The target is UPF0358 protein SAMEA4384403_01712, from Mammaliicoccus.

Target sequence: MHYDAEICQKAYDQLYNDSEKILQLIKVQMDNLTMPQCPLYEEVLDTQMFGLQKEVDFAVQIGLVDREKGQTLMASLEKELSKLHDAFTNA

Starting minibinder sequence: RRRRRFLRAARFLRSLLELLSEAGEPIDRYDVNVRDEDGDVVVRVLVFIDPNGDPQVFVIDSPDATPEQIAEARRRAEEILRRR

A model of the two together, with the target as the first chain:
């Protein structure tokens, strides 16, 4: 049995929306590198990335989301996180 | 190390499971938690039957989980599947 295409699209959209929320957290940190930082920002981002990775893994395992689409979504977000880490290292 | 990871993963997973339920495709599942000596969850496992009728196990582990704790979680999950 396959899930209906509409259900699969809704599932992907939810993953994407969740990833966009994390991306906004990353962008806020990038925009505030020279201002006082919340000391827990790394923990917050780490927790969000972990949660999203598990959500994507589950969606792929049950057949809602194609593995390649899940990998692309996570790779895109990891790339942005890497830029943030590089910016902190060079500050 | 923080149980916040499990809570966040649980929130994301619950959101996805609710989407499926609302669409008429609920997944029956059992949760298994393995705890350390302090009572903190270090491995969580979802045991379920997938849409093809196949038994499945999905593992959420912390970086602090030992291989023995992960193995225990998998063993308990397999025990649940044998009871079907």
């Amino acid at each position: 049995m396959h899930y209906d295409a509409e259900i699969c699209q809704k599932a992907y959209d939810q993953l994407y929306n969740d990833s966009e929320k994390i991306l906004q957290l990353i962008k806020v940190q990038m925009d505030n590198l020279t201002m006082p930082q919340c000391p827990l920002y790394e923990e917050v981002l780490d927790t969000q990335m972990f949660g999203l990775q598990k959500e994507v893994d589950f969606a792929v395992q049950i057949g809602l989301v194609d593995r390649e689409k899940g990998q692309t979504l996570m790779a895109s977000l990891e790339k942005e996180l890497s830029k943030l880490h590089d910016a902190f290292t060079n500050a | 190390r923080r149980r916040r990871r499990f809570l966040r993963a649980a929130r994301f997973l619950r959101s996805l499971l609710e989407l499926l339920s609302e669409a008429g495709e609920p997944i029956d599942r059992y949760d298994v938690n393995v705890r350390d000596e302090d009572g903190d969850v270090v491995v969580r496992v979802l045991v379920f039957i997938d849409p093809n009728g196949d038994p499945q196990v999905f593992v959420i582990d912390s970086p602090d989980a030992t291989p023995e704790q992960i193995a225990e979680a998998r063993r308990r999950a397999e025990e649940i599947l044998r009871r079907r």

All structures and binding outcomes described here were computed by a model, not measured.

The first trial made I60A in the binder's third strand, a mutation predicted to hinder binding. Ile60 had rested against the target's Phe50 and Lys54, whereas alanine only grazed Lys54, and binder Arg5 also lost its salt bridge to target Asp46. The small side chain probably left this surface poorly covered. The starting design remained the template, meaning the best design so far.

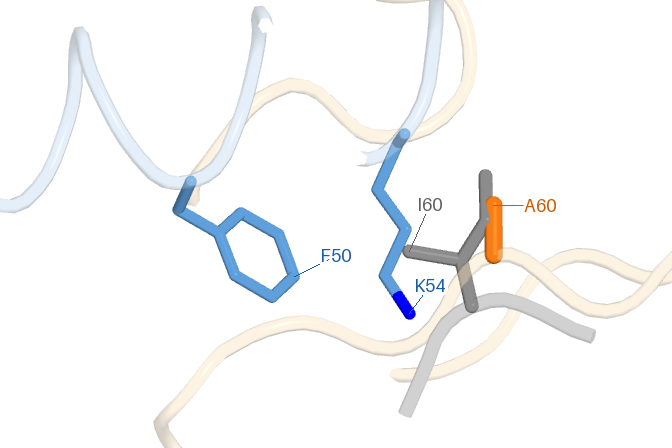
I60A beside target Phe50 and Lys54, with the old side chain gray, the new one orange and target residues blue. Dashes in these pictures mark polar contacts in a single prediction; the description keeps to bonds found in a majority of the models.

The R4A change, in the binder's first helix, was predicted to hurt binding badly. Arg4 had formed a salt bridge with target Glu43, and alanine made no lasting contact. Losing the positive charge beside an acidic patch was a plausible cause, and the mutation was discarded.

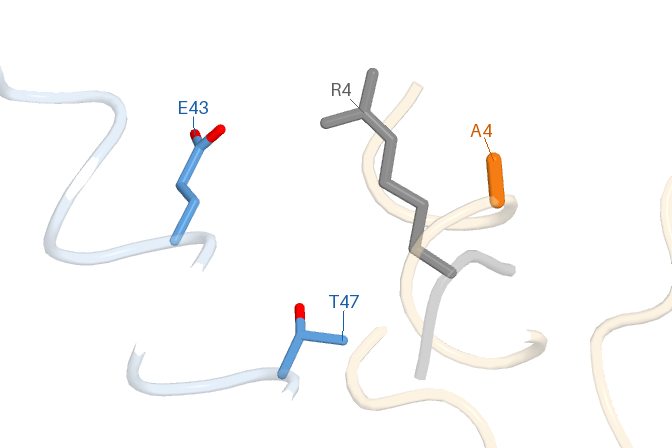
R4A with target Glu43 and Thr47.

Together, S15Q in the first helix and F58V and D61G in the third strand were expected to weaken the complex severely. In the template, Ser15 hydrogen-bonded to target Gln14, Phe58 lay against target Lys54, Asp57 and Phe58, and Asp61 was only marginally involved. The variant could not be placed reliably on the target and was set aside. A lost aromatic ring or a glycine-loosened strand might have been responsible, but neither was tested alone.

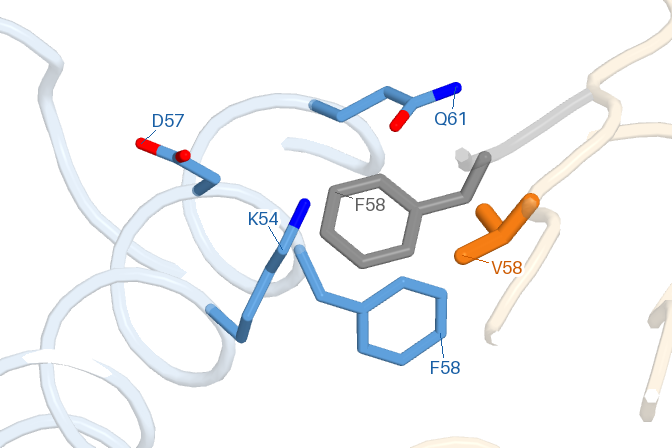
F58V with target Lys54, Asp57, Phe58 and Gln61.

The S15R variant brought neither gain nor loss in predicted binding. Arginine exchanged serine's hydrogen bond to target Gln14 for packing against that residue and a salt bridge with target Asp18. The exchange was apparently even, and the template stayed unchanged.

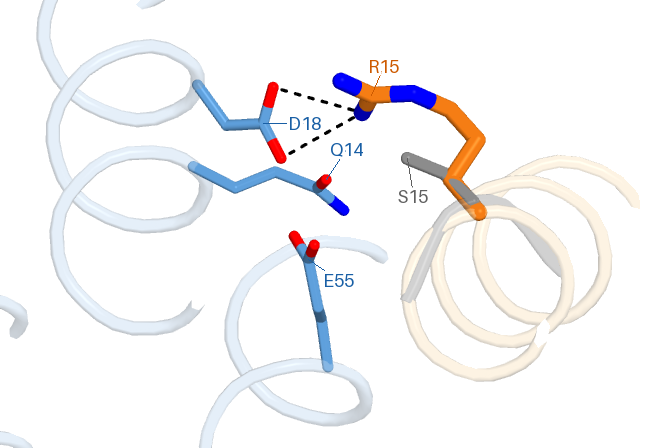
S15R with target Gln14, Asp18 and Glu55.

Next to the template, the third-strand variant Q56L was modelled to bind worse. Gln56 had hydrogen-bonded to target Gln61, while leucine could only pack against target Gln61 and Ile62. Several contacts along the binder's first helix also disappeared. A polar partner seemed to suit this spot better, so glutamine stayed.

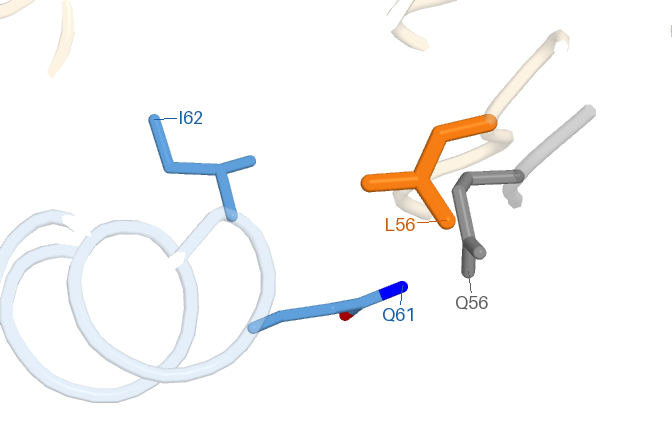
Q56L with target Gln61 and Ile62.

F12L, L13I and S15R, all in the first helix, were together a gain for predicted binding. Phe12 had touched target Asp18, Gly51, Leu52 and Glu55; the smaller leucine kept only Gly51 and Glu55. Ile13 preserved the old leucine's contact with target Phe58 and added Lys54. Arg15 again paired with target Asp18, although it lay near the positive Lys21. Since S15R alone had been neutral, the gain probably involved one or both hydrophobic replacements, perhaps in concert with the arginine. All three mutations entered the template.

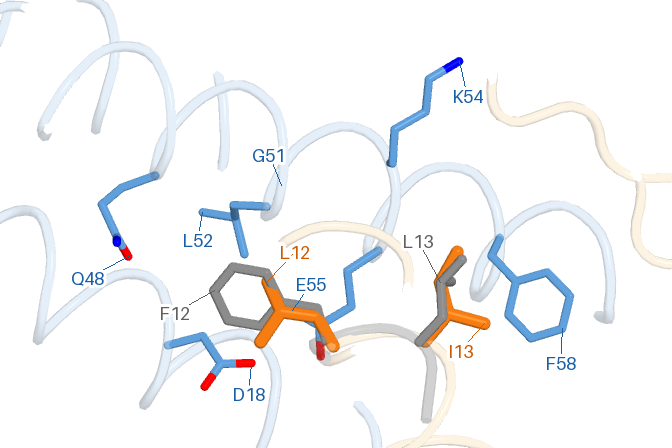
F12L and L13I with target Asp18, Gly51, Leu52, Lys54, Glu55 and Phe58.

For this binder, combining L12R in the first helix, F48S in the second strand and F58Y in the third was predicted to hinder binding greatly. Arg12 added salt bridges to target Asp18 and Glu55, and Tyr58 kept the phenylalanine's contacts while hydrogen-bonding to the backbone of target Lys54. Ser48, however, lost the packing against target Phe58 and Ile62. The new polar bonds may not have repaid the lost hydrophobic cover or the cost of burying a charge. None of the three was kept.

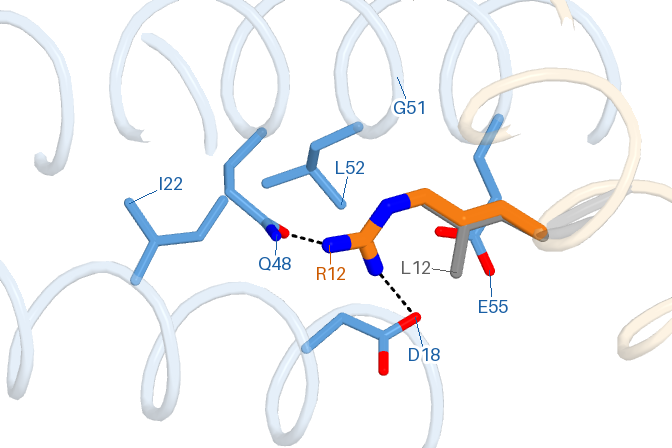
L12R with target Asp18, Gln48, Gly51 and Glu55.

The D54E change, in the third strand, was computed to be neutral for binding. Neither acidic side chain engaged the target consistently, so the extra length presumably had nothing to affect. The template kept Asp54.

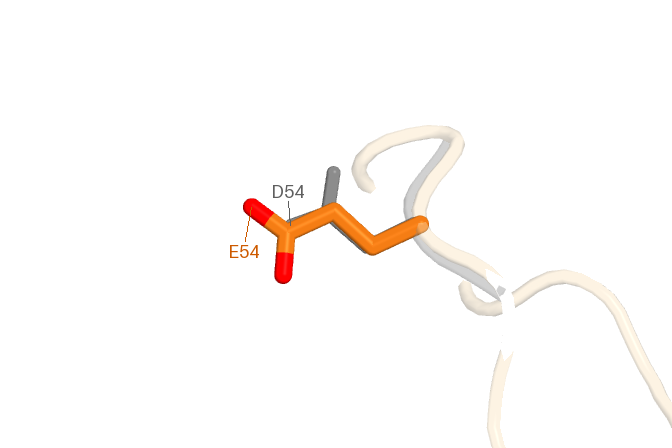
D54E, with no target residue near enough to be drawn.

A9S and L19I in the first helix, with D61Q in the third strand, were expected to leave the complex about as stable as before. Ser9 kept alanine's contact with target Lys54 but lost Phe50. Ile19 lay against target Lys10 and Gln14 as leucine had, and binder position 61 stayed peripheral. These modest changes seemed tolerated as a set, but were not carried forward.

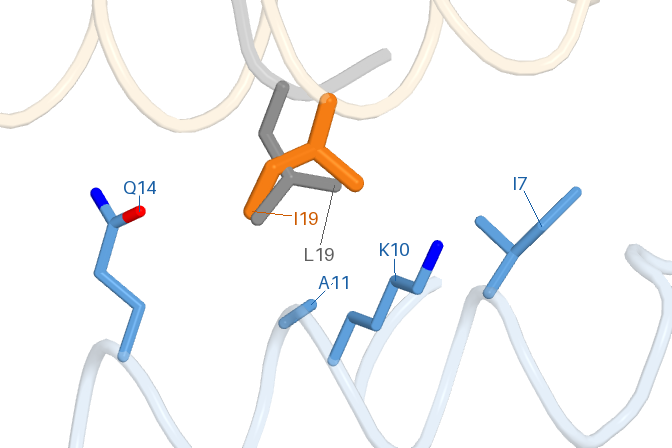
L19I with target Ile7, Lys10, Ala11 and Gln14.

The variant carrying R8S and A9E in the first helix and P51M in a loop was predicted to bind worse and was dropped. Serine gave up Arg8's packing on target Thr47 and hydrogen bond to target Gln48. Glu9 touched target Phe50 and Gly51 instead of Phe50 and Lys54, and binder Arg4 lost its salt bridge. Met51 extended proline's contact with target Tyr3 to Met1 and His2. Making the helix less positive near the target's acidic residues may have outweighed that extra reach.

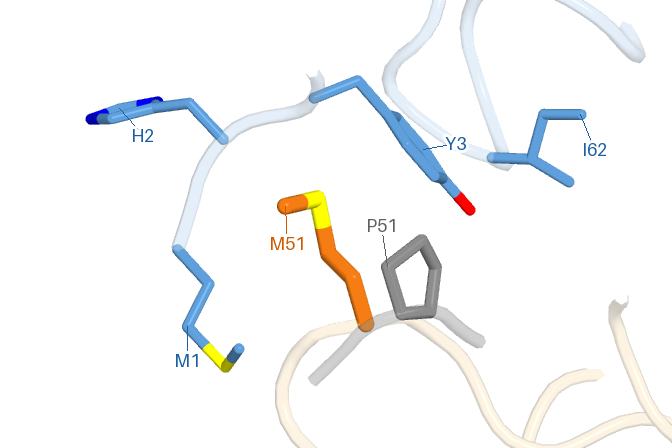
P51M with target Met1, His2, Tyr3 and Ile62.

Next to the template, a variant with R8I and L20F in the first helix and D61E in the third strand was modelled to bind about equally well. Ile8 only brushed the target, losing the hydrogen bond to its Gln48. Phe20 added target Ile7 to leucine's partners, Tyr3 and Leu64, and Glu61 formed a salt bridge with target Lys54. Gains and losses may have cancelled, and the template stood. Binder Arg4 again lost its salt bridge, so that bond was apparently not always essential.

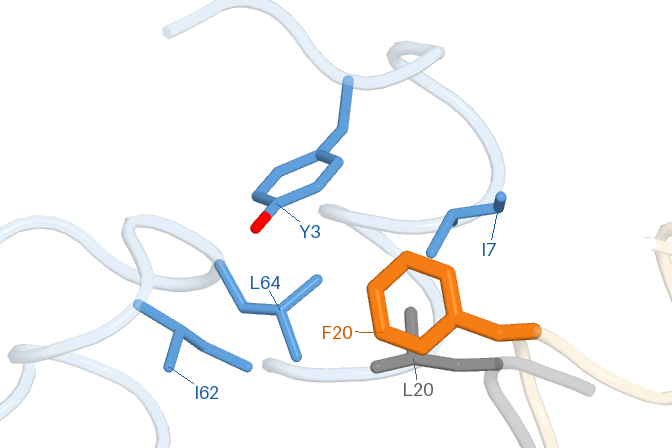
L20F with target Tyr3, Ile7, Ile62 and Leu64.

P51K, in the binder loop, was a predicted gain for binding. Where proline had touched only target Tyr3, lysine lay along Met1, His2 and Tyr3. Its long, flexible side chain probably fitted the target's N-terminus better. Methionine had reached the same residues, but its companion mutations obscured its own effect. Lys51 joined the template.

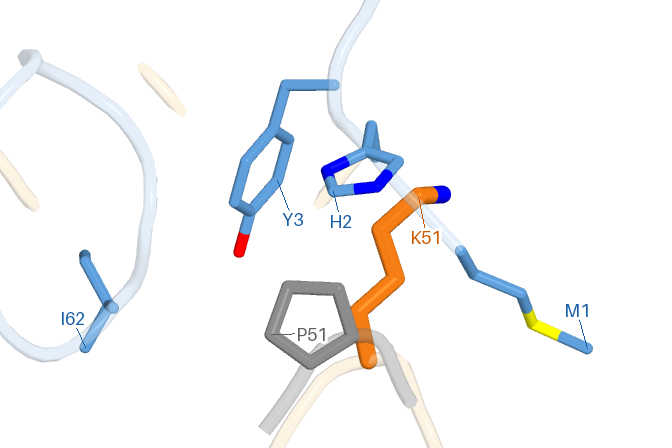
P51K with target Met1, His2, Tyr3 and Ile62.

For this binder, A23D in the first helix was predicted to hinder binding sharply. Aspartate kept alanine's contact with target Ile7 and even gained a salt bridge to target Lys10, but binder Lys51 and Asn52 lost their hold on target Met1. A carboxylate pressed against a hydrophobic side chain may have cost more than the salt bridge returned. Alanine was retained.

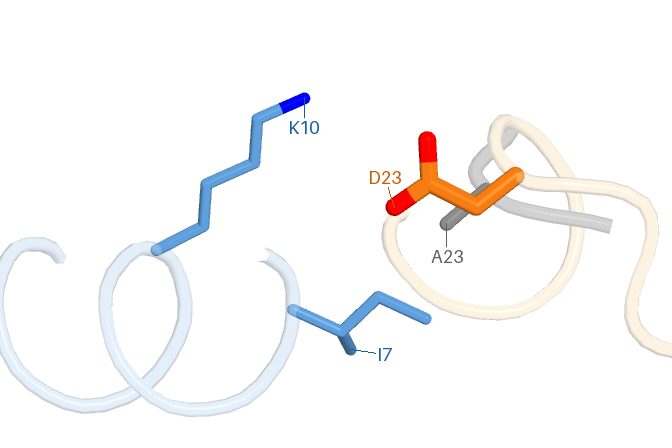
A23D with target Ile7 and Lys10.

The L16I change, in the first helix, was neutral for predicted binding. Leucine had touched target Ala11, Glu55 and Ala59, while isoleucine touched Glu55 and Phe58. The site seemed to accept either hydrophobic shape, and the template kept leucine.

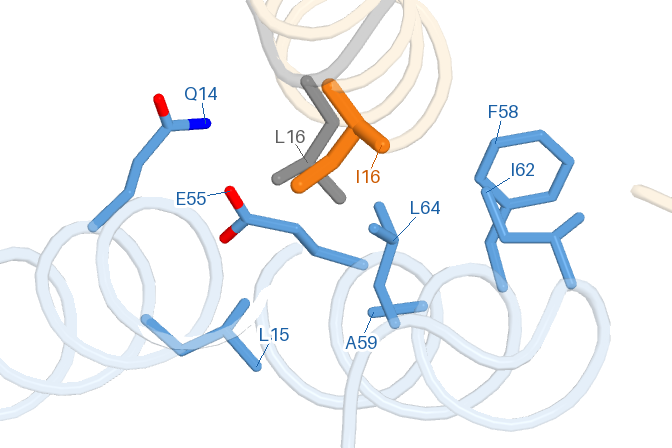
L16I with target Gln14, Glu55, Phe58 and Ala59.

L19A, a turn further along that helix, was expected to weaken the complex. Leucine had covered target Lys10 and Gln14, which alanine scarcely reached, and neighbouring contacts rearranged. Given the earlier tolerance of isoleucine, this position probably needed hydrophobic bulk more than one exact shape. Leu19 stayed.

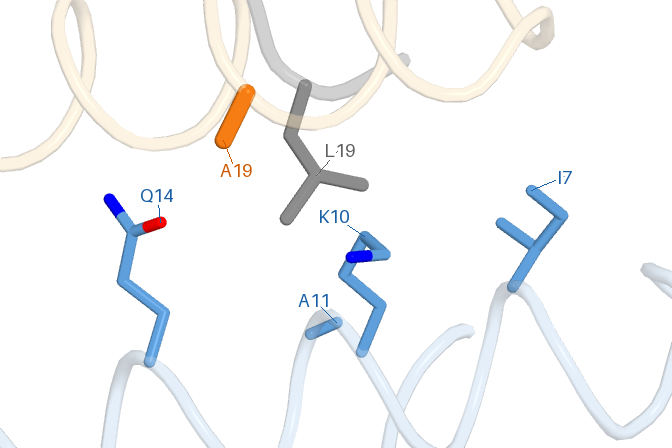
L19A with target Ile7, Lys10, Ala11 and Gln14.

The variant with L7R and R15N in the first helix and K51P in the loop was modelled to bind worse and was rejected. Binder position 7 made no consistent contact before or after. Asn15 lost the salt bridge to target Asp18 and only skimmed Gln14, while Pro51 let go of target Met1, His2 and Tyr3. The result agreed with the earlier benefit of Lys51, though the reversal could not be assigned sole blame.

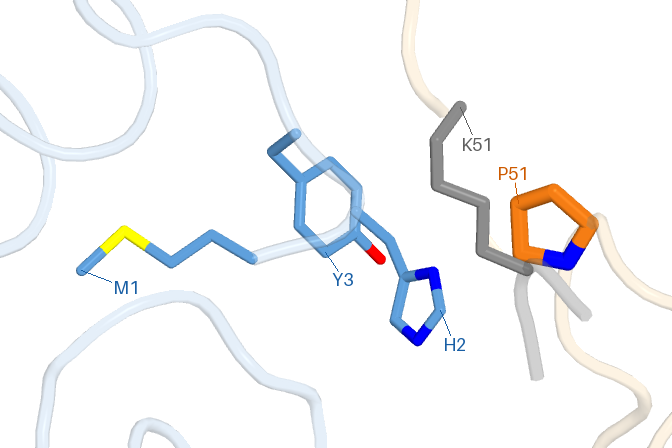
K51P with target Met1, His2 and Tyr3.

Next to the template, the first-helix variant F6V was predicted to bind better. Phe6 had made no sustained contact, and valine only grazed target Phe50, so direct contacts hardly explained the gain. Elsewhere, binder Arg5 gained a salt bridge to target Glu43 and binder Pro63 met target Phe50, while binder Leu46 left target Phe58. Removing the ring may have let the binder settle differently. Val6 was kept.

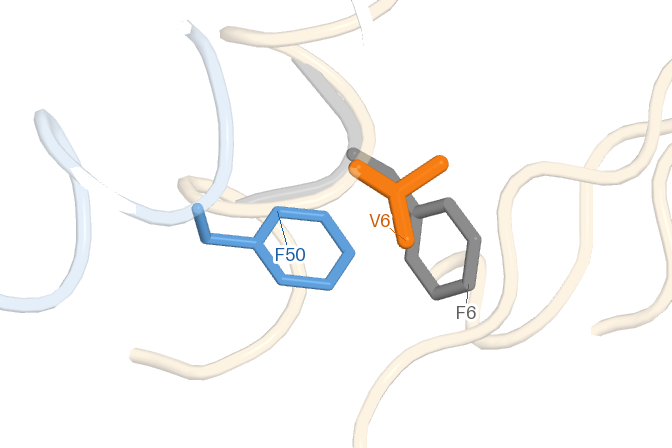
F6V with target Phe50.

This variant, carrying F6V, F12L, L13I, S15R and P51K, was the best overall. It was predicted to bind far better than the starting design, with a confidently modelled interface.

Final sequence: RRRRRVLRAARLIRRLLELLSEAGEPIDRYDVNVRDEDGDVVVRVLVFIDKNGDPQVFVIDSPDATPEQIAEARRRAEEILRRR

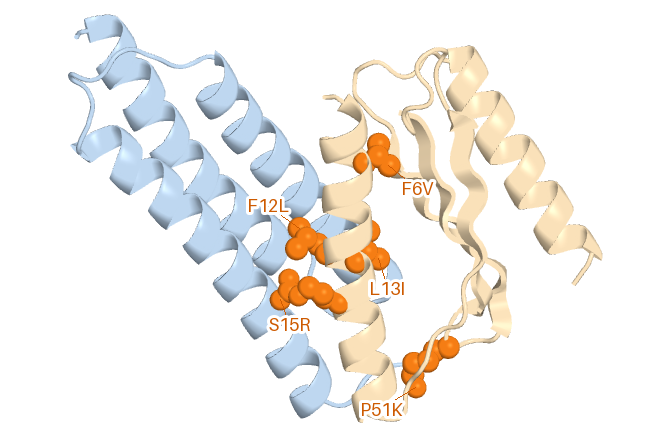
The final complex, with the target pale blue, the binder pale orange and side chains that differ from the start as orange spheres.

Overall, the predictions favored a hydrophobic binder face with polar partners at its edges. Aliphatic side chains at binder positions 12, 13, 16 and 17 and phenylalanines at 48 and 58 covered the region around target Gly51, Lys54, Glu55, Phe58 and Ile62. Binder Ile60 covered target Phe50, and Leu19 and Leu20 carried the packing toward target Lys10, Gln14 and Tyr3. At the edges, the models favored arginines at the start of the first helix near target Glu43 and Asp46, a hydrogen-bonding Gln56 opposite target Gln61, and Lys51 along the target's N-terminus. A small residue suited binder position 23, and valine did better than phenylalanine at 6.

The predictions argued against trimming binder positions 4, 19 or 60 to alanine, placing an acid against target Ile7, or making several central hydrophobic positions polar at once. An added salt bridge was not in itself a sign of better predicted binding.